A glycine sits midway along one of the target's helices, leaving a gap among its bulkier neighbours where a binder's side chain can lie close to the backbone. The target is an RNA polymerase sigma-70 region 4 domain-containing protein from Hydrogenothermaceae, and the binder is a 94-residue minibinder. Every structure and outcome here is computed, and none is measured.

Target: MKIAQQIKQKAEEEIKNIVIELYKEGKTQRAISEEVGISVKKVRKILKEAGLSKNAPSEKQVDYLMGLITKFYEVNDISMLKSKLFSLSDKQIKGMFLTLKTYKQIKPSLHYYEKLLNIKLKEDKDGKEKDY

Starting binder: SEEEWREVFQDFLETTDFESMTAEEIFEEAQDVAEERAEEAEETGMGKELSKIYKMTLIEIYMKMNDKWDDDELDTFVDLMEDAINELDEKYEQ

This is the structural model for those sequences.
Amino acid sequence: MKIAQQIKQKAEEEIKNIVIELYKEGKTQRAISEEVGISVKKVRKILKEAGLSKNAPSEKQVDYLMGLITKFYEVNDISMLKSKLFSLSDKQIKGMFLTLKTYKQIKPSLHYYEKLLNIKLKEDKDGKEKDY
Amino acid sequence: SEEEWREVFQDFLETTDFESMTAEEIFEEAQDVAEERAEEAEETGMGKELSKIYKMTLIEIYMKMNDKWDDDELDTFVDLMEDAINELDEKYEQ
Repeated sequence: MKIAQQIKQKAEEEIKNIVIELYKEGKTQRAISEEVGISVKKVRKILKEAGLSKNAPSEKQVDYLMGLITKFYEVNDISMLKSKLFSLSDKQIKGMFLTLKTYKQIKPSLHYYEKLLNIKLKEDKDGKEKDY
Repeated sequence: SEEEWREVFQDFLETTDFESMTAEEIFEEAQDVAEERAEEAEETGMGKELSKIYKMTLIEIYMKMNDKWDDDELDTFVDLMEDAINELDEKYEQ
């Protein structure tokens, strides 16, 4: 490894360590971004890779949930729905996924999400709840 | 019976002061209600039916409380709920 690459790697590791330390002190991701001089996106990436930020959902989680939502709801604005889902925590996304995954067992709960996400439950053509 | 189990869990949902409890305490109380009936359900071949009612109860608690918990309490309950639902699905929803 060339000396210039070693210096870059050392600087990158130091930045990561500083971000982690500031987060453990209780600073917000935005405050860390401003203090360190890197984007909030990069701060989130560092914390997520370190296992410290568990609140932001992954793109994979959101994409899976989008697929499930569009099965049961009429969605007029996919981009707006995706934006709303990314504004939630990863645990809110997980909780919603668990709810919708089991919806055939607890059908009345599905109306809860119509208002929350500004979507409309599709008309259920068979009208019957099935055991799964 | 399945009808009695539905009444027990509905009474639990209606009478428990969830806002005075931690997420872990809430989960443990719901789990206790289910466990008190687990032997009867297995002996009568109705484990799947009890499983469904219990999963429904966990989701109802989540729906009631998810916007009231802080991040730590939410993380706790969602993790416990996921583990329980996955375990029950593995056992009964083949």

The glycine is Gly95. The binder's helix 3 covers it and reaches the target's Thr99, Ile106 and Tyr112, while helix 4 meets Lys91, Lys94 and Leu98. Swapped residues always belong to the binder, and the partners they touch to the target. Each mutant is compared with the reference, the best design so far.

## Mutant 1: D71E/D75W

Asp71 has no steady partner, and Asp75 rests against Lys91. Should D71E/D75W be adopted, the target is predicted to be held more tightly, so this becomes the reference. Glu71 grazes Ser53 and Lys54, while Trp75 spreads over Tyr23, Gln29, Leu47, Ser53 and Lys91. The wider footprint may help, but neither swap can be credited alone.

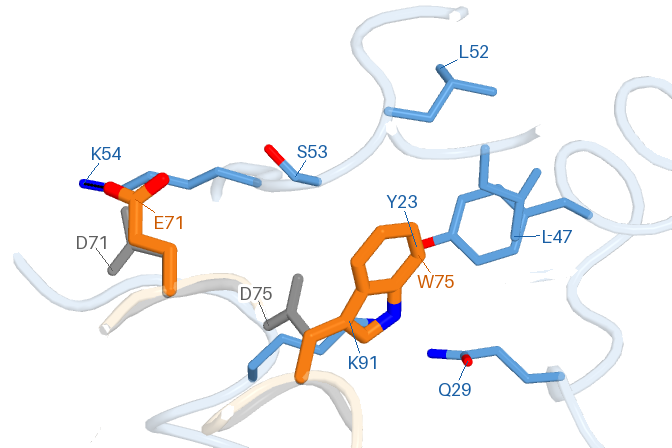
D71E/D75W in an overlay near Tyr23, Gln29 and Lys91, with old side chains gray, new ones orange and target residues blue. Dashes in these pictures mark polar contacts in a single prediction; only those that persist from model to model count as bonds in the text.

## Mutant 2: M56R/M63Q/N66F

Met56 touches Tyr103 and Ile106, Met63 touches Thr99, Tyr103 and Tyr112, and Asn66 hydrogen-bonds to Tyr112. These swaps badly hurt predicted binding. No reliable complex emerges, so contacts cannot tell us which is responsible.

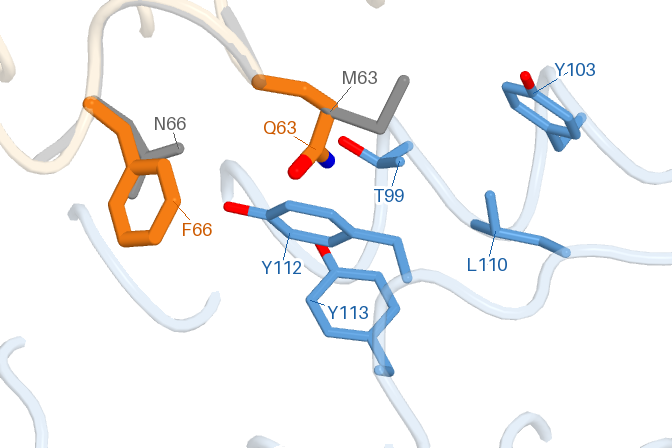
M63Q and N66F in an overlay near Thr99, Tyr103 and Tyr112.

## Mutant 3: M56Y/M63H/N66F

The same methionines and asparagine, facing Ile106, Tyr103 and Tyr112, now all become rings. In silico, affinity improves over the reference, and the swaps are kept. Tyr56 lies on Ile106 and Pro108. His63 touches Thr99 and Tyr112 and hydrogen-bonds to Tyr113, while Phe66 settles among Gln92, Met96, Tyr112 and Leu116. Rings plausibly suit this largely nonpolar surface. Since mutant 2 also carries Phe66, the difference between them lies at position 56, 63 or both.

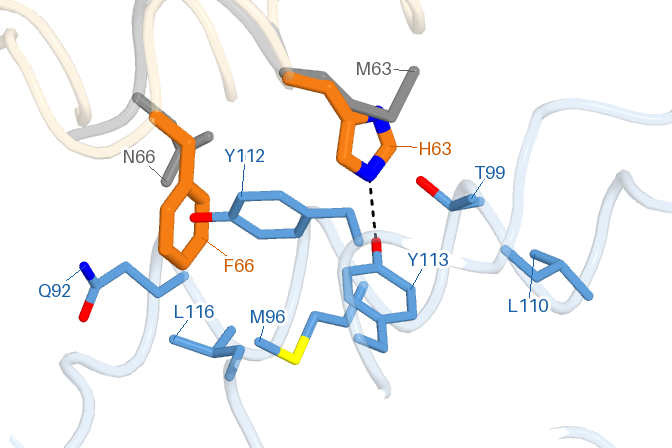
M63H and N66F near Met96, Tyr112, Tyr113 and Leu116.

## Mutant 4: H63Q

His63 lies against Thr99, Tyr112 and Tyr113, with a hydrogen bond to the last. With H63Q, the target is expected to be held far more weakly. Gln63 still touches both tyrosines but bonds to the Ser109 backbone instead. A flexible amide apparently cannot replace a flat ring that packs and hydrogen-bonds at once.

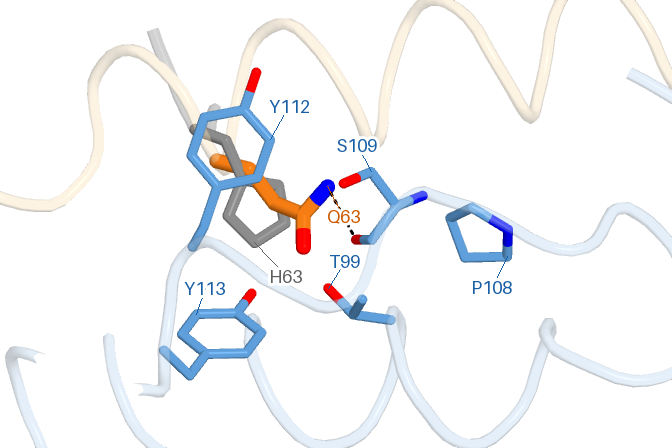
H63Q near Ser109, Tyr112 and Tyr113.

## Mutant 5: K55L

Lys55 hydrogen-bonds to Gln105 and leans on Ile106. This swap helps modelled binding and is carried forward. Leu55 gives up the bond but keeps Ile106, and the binder's Tyr62 gains a bond to the Met96 backbone. Leucine probably makes a better neighbour for isoleucine than a charged side chain does.

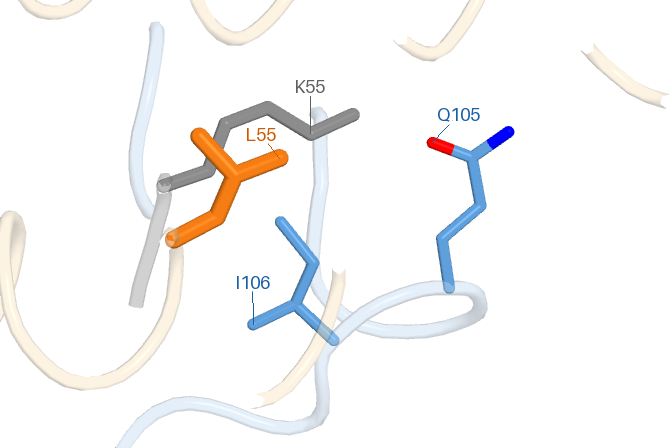
K55L beside Gln105 and Ile106.

## Mutant 6: E60V/D72E/M81W

Glu60 brushes Ser109, Asp72 engages Arg44 and forms a salt bridge with Lys48, and Met81 rests on Leu98. Computed affinity falls far below the reference, with no trustworthy pose. Tryptophan may be too bulky beside Leu98, though the other swaps could also be at fault.

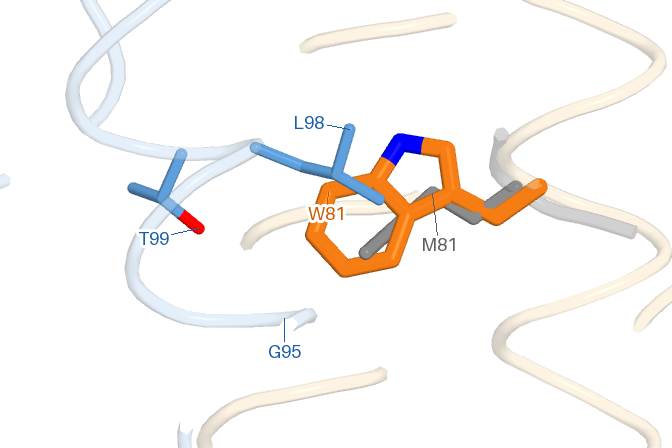
M81W in an overlay near Gly95, Leu98 and Thr99.

## Mutant 7: F66S/E71D/I85V/D89Q

Phe66 nestles among Leu88, Gln92, Met96, Tyr112 and Leu116. Glu71 touches Asn55 near the like-charged Asp90, Ile85 covers Leu98 and Thr102, and Asp89 bonds to Gln105. Adopting these swaps is predicted to loosen the hold greatly. Ser66 offers only a hydrogen bond to Tyr112, Val85 keeps its partners, and Asp71 and Gln89 make glancing contact. Losing the phenyl ring is a likely, though unisolated, cause.

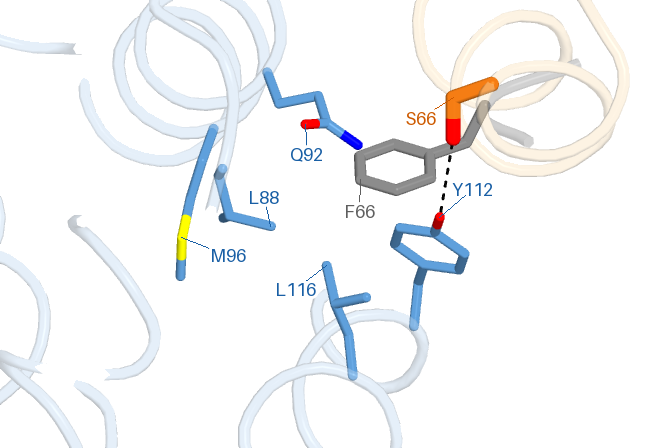
F66S near Leu88, Met96, Tyr112 and Leu116.

## Mutant 8: E24Q/D79N/I85A

Glu24 has no lasting contact, Asp79 hydrogen-bonds to Gln29, and Ile85 sits on Leu98 and Thr102. Together the swaps hurt predicted binding severely. Gln24 stays unengaged, Asn79 only skims Lys94, and Ala85 loses both partners. Removing a polar anchor and a nonpolar contact together may explain the drop.

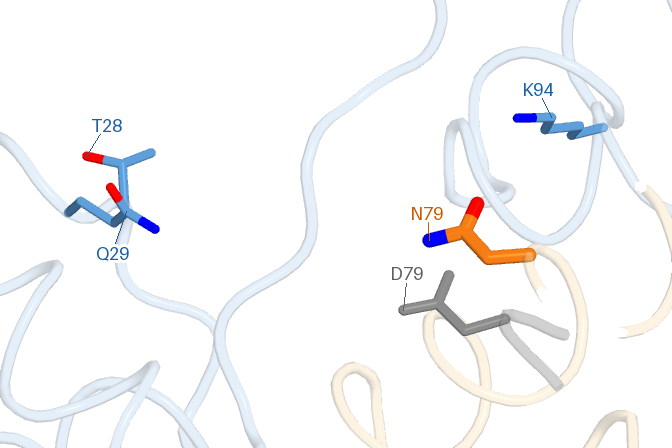
D79N near Thr28, Gln29 and Lys94.

## Mutant 9: D79N

Here Asp79, the partner of Gln29, changes alone. In silico, affinity declines relative to the reference. Asn79 merely grazes Lys94, and the binder's Trp75 also leaves Gln29. Negative charge seems useful beside this lysine-rich helix. The loss is smaller than in mutant 8, suggesting added damage there, more likely from I85A than from E24Q.

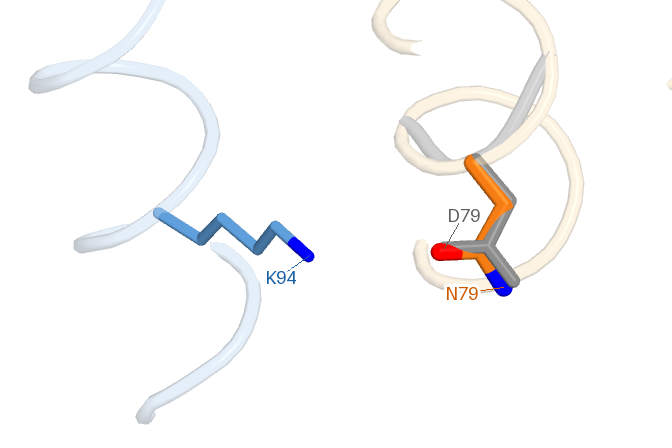
D79N in an overlay beside Lys94.

## Mutant 10: Y56E/T76D

Tyr56 lies across Ile106, Lys107, Pro108 and Tyr132, bonding to the Tyr132 backbone, and Thr76 bonds to Arg44. With Y56E/T76D, the modelled grip is weaker. Asp76 gains a salt bridge with Arg44, but Glu56 hardly reaches Ile106. The new ion pair apparently cannot repay the lost packing.

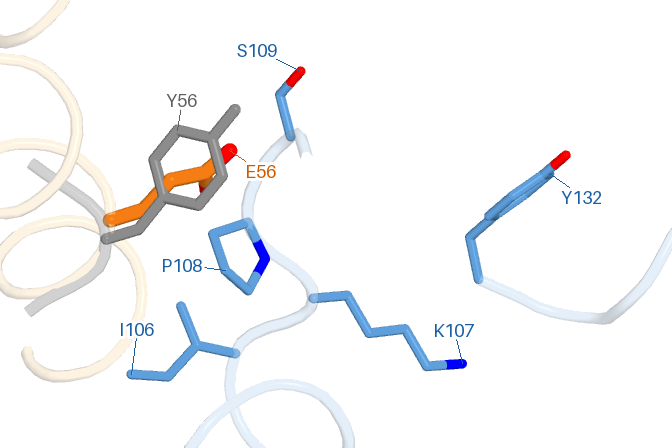
Y56E near Ile106, Pro108 and Tyr132.

## Mutant 11: H63Q

This swap returns in a reference that now carries Leu55, where His63 touches Tyr112 and bonds to Tyr113. It hurts predicted binding, though less than before. Gln63 again turns to the Ser109 backbone, and the repeat suggests that histidine's ring and its bond to Tyr113 matter.

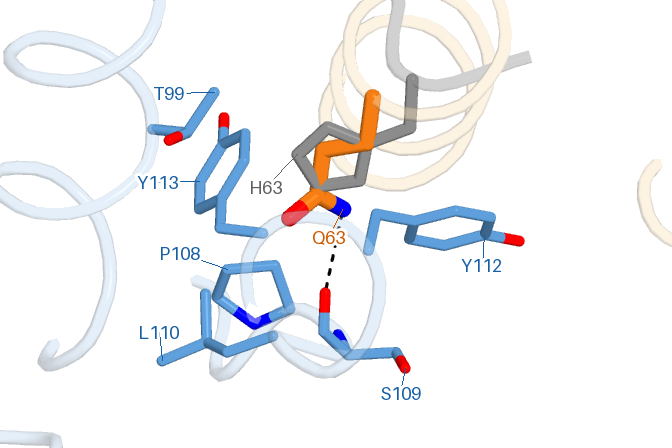
H63Q near Pro108, Ser109, Tyr112 and Tyr113.

## Mutant 12: Y56M/Y62S/H63N/D72V

Tyr56 covers the Pro108 loop, and Tyr62 lies over Gly95, bonding to the Gln92 and Met96 backbones. His63 holds Tyr112 and Tyr113, and Asp72 meets Arg44 and Lys48. Computed affinity drops steeply, and no dependable complex forms. Stripping several rings from helix 3 probably costs too much packing, but blame cannot be divided.

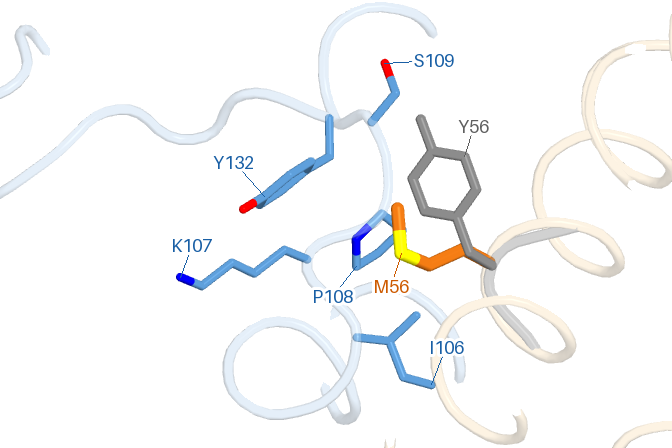
Y56M in an overlay near Ile106, Pro108 and Tyr132.

## Mutant 13: W75E

Trp75 spans Tyr23, Gln29, Arg44, Leu47, Ser53 and Lys91. Should W75E be adopted, the target is expected to be held about equally tightly, so the reference stands. Glu75 touches only Lys91. Tryptophan's broad footprint therefore seems dispensable, or an acid near lysine makes up for it.

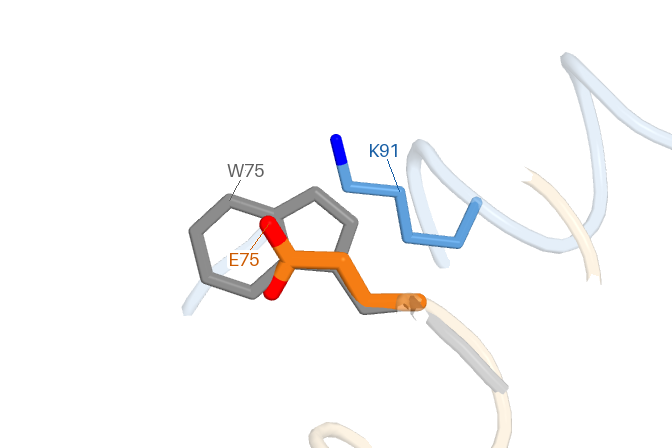
W75E in an overlay beside Lys91.

## Mutant 14: Y56S/F66P

Tyr56 lies on the Pro108 loop, and Phe66 sits between Met96, Tyr112 and Leu116, its backbone bonded to Gln92. The pair greatly hurts modelled binding and leaves no credible pose. Both swaps remove a ring's broad surface, and proline, lacking a backbone amide hydrogen, may also disturb helix 3.

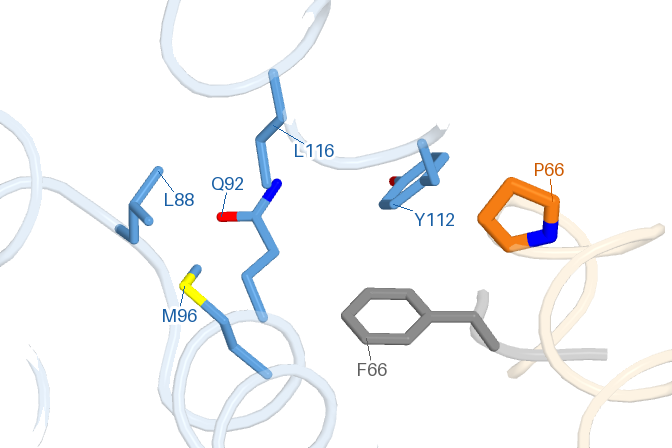
F66P near Gln92, Met96, Tyr112 and Leu116.

## Mutant 15: Y56R/Y62L/W75E/E93F

Tyr56 covers Ile106 and Pro108, Tyr62 covers Gly95, Trp75 stretches from Tyr23 to Lys91, and Glu93, in a loop, has no steady partner. In silico, affinity rises above the reference, and all the swaps are kept. Arg56 lies along Ile106 and Pro108, bonds to the Ile106 backbone and forms a salt bridge with Glu129. Leu62 still covers Gly95, Glu75 pairs with Lys91, and Phe93 reaches Gln105 and Ile106. Matched charges and added cover for Ile106 may both contribute. Arg56 is evidently acceptable here, which points suspicion in mutant 2 toward Gln63.

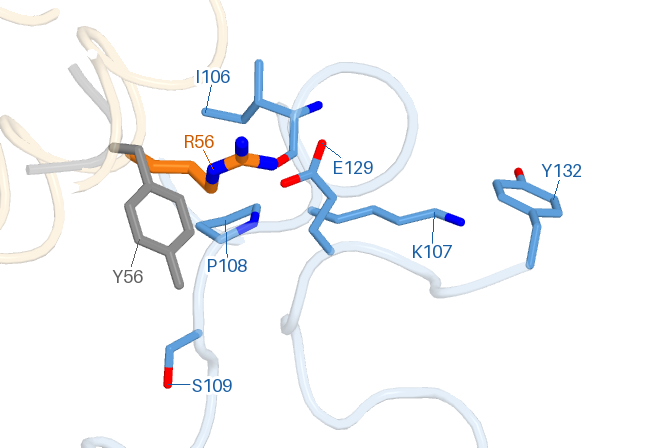
Y56R near Ile106, Pro108 and Glu129.

## Mutant 16: D67P/E75L/V78Y/E82L

Asp67 brushes Gln92 and Tyr112, and Val78 fits against Lys94 and Gly95. Glu75 pairs with Lys91, and Glu82 pairs with Lys94 while touching Leu98. With these swaps, the predicted hold is far weaker, and no convincing complex appears. Lost salt bridges, a crowded tyrosine or a stiffened loop could each contribute.

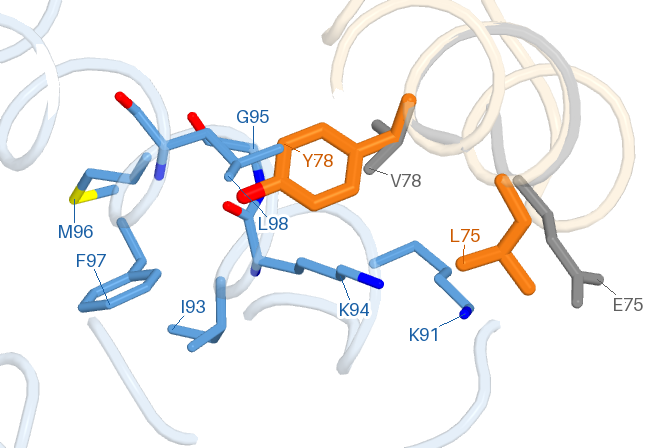
V78Y and E75L in an overlay near Lys91, Lys94 and Gly95.

## Mutant 17: E71A

Glu71 sits close to the like-charged Asp90. The swap leaves predicted binding essentially unchanged, and the reference stays. Ala71 has no steady partner, so neither the glutamate nor its possible repulsion seems to count for much.

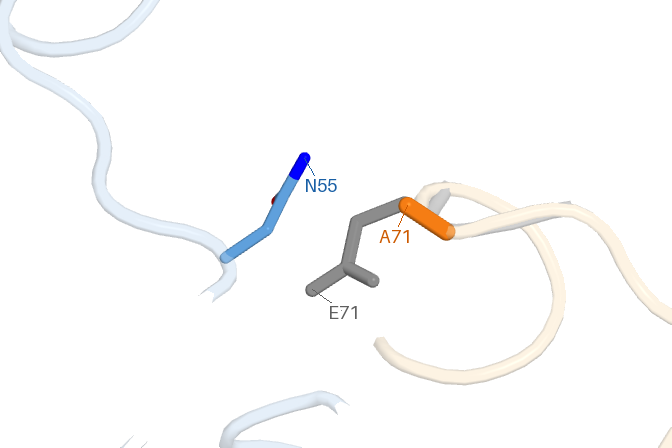
E71A in an overlay near the target's Asn55.

## Mutant 18: H63Q/E71D/F93G

His63 holds Tyr112 and Tyr113, Glu71 neighbours Asp90, and Phe93 covers Gln105 and Ile106. Computed affinity declines sharply relative to the reference. Gln63 bonds to the Ser109 backbone and loses Tyr113, Asp71 touches Asn55, and Gly93 loses its partners. H63Q is costly on its own, and uncovering Ile106 may add to the loss.

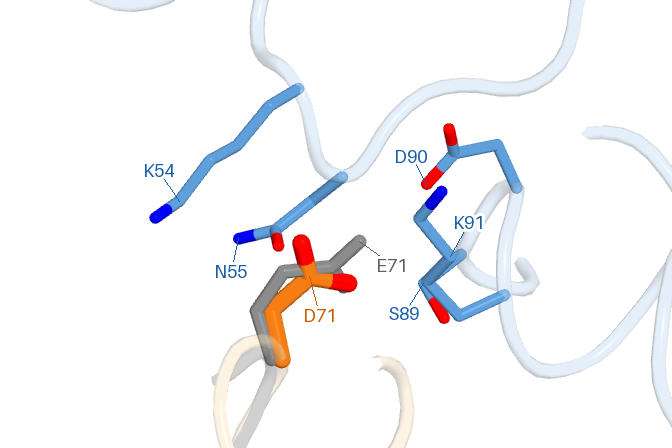
E71D in an overlay near the target's Lys54, Asn55 and Asp90.

## What this target wants

The best design is mutant 15, predicted to bind far better than the start, with a confidently modelled interface. Relative to the start, it carries K55L/M56R/Y62L/M63H/N66F/D71E/D75E/E93F.

Final binder: SEEEWREVFQDFLETTDFESMTAEEIFEEAQDVAEERAEEAEETGMGKELSKIYLRTLIEILHKMFDKWDEDELETFVDLMEDAINELDEKYFQ

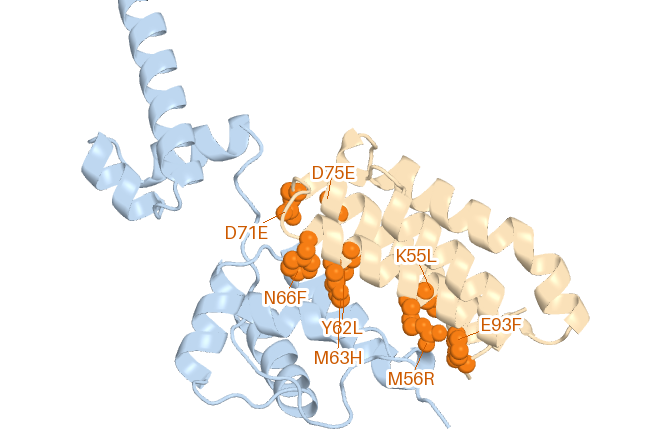
The final complex, with the target pale blue, the binder pale orange and side chains that differ from the start as orange spheres.

On helix 3, the predictions favor histidine at 63 against the target's Tyr112 and Tyr113, and leucine at 55 against Ile106, both supported by single swaps. Combined swaps suggest phenylalanine at 66 beside Tyr112 and Leu116, a long or aromatic side chain such as arginine or tyrosine at 56 along Pro108, and leucine or tyrosine at 62 over Gly95. Phenylalanine at 93 adds cover for Ile106.

On helix 4, they favor acids at 75, 79 and 82 facing the target's Lys91 and Lys94, with the firmest evidence for Asp79. Moderate nonpolar side chains at 78, 81 and 85 cover Gly95, Leu98 and Thr102. Position 71 is tolerant, and 75 also accepts tryptophan.

The predictions argue against glutamine at 63 and asparagine at 79. Less certainly, they discourage serine or proline at 66, serine or glutamate at 56, large rings at 78 or 81, and alanine at 85.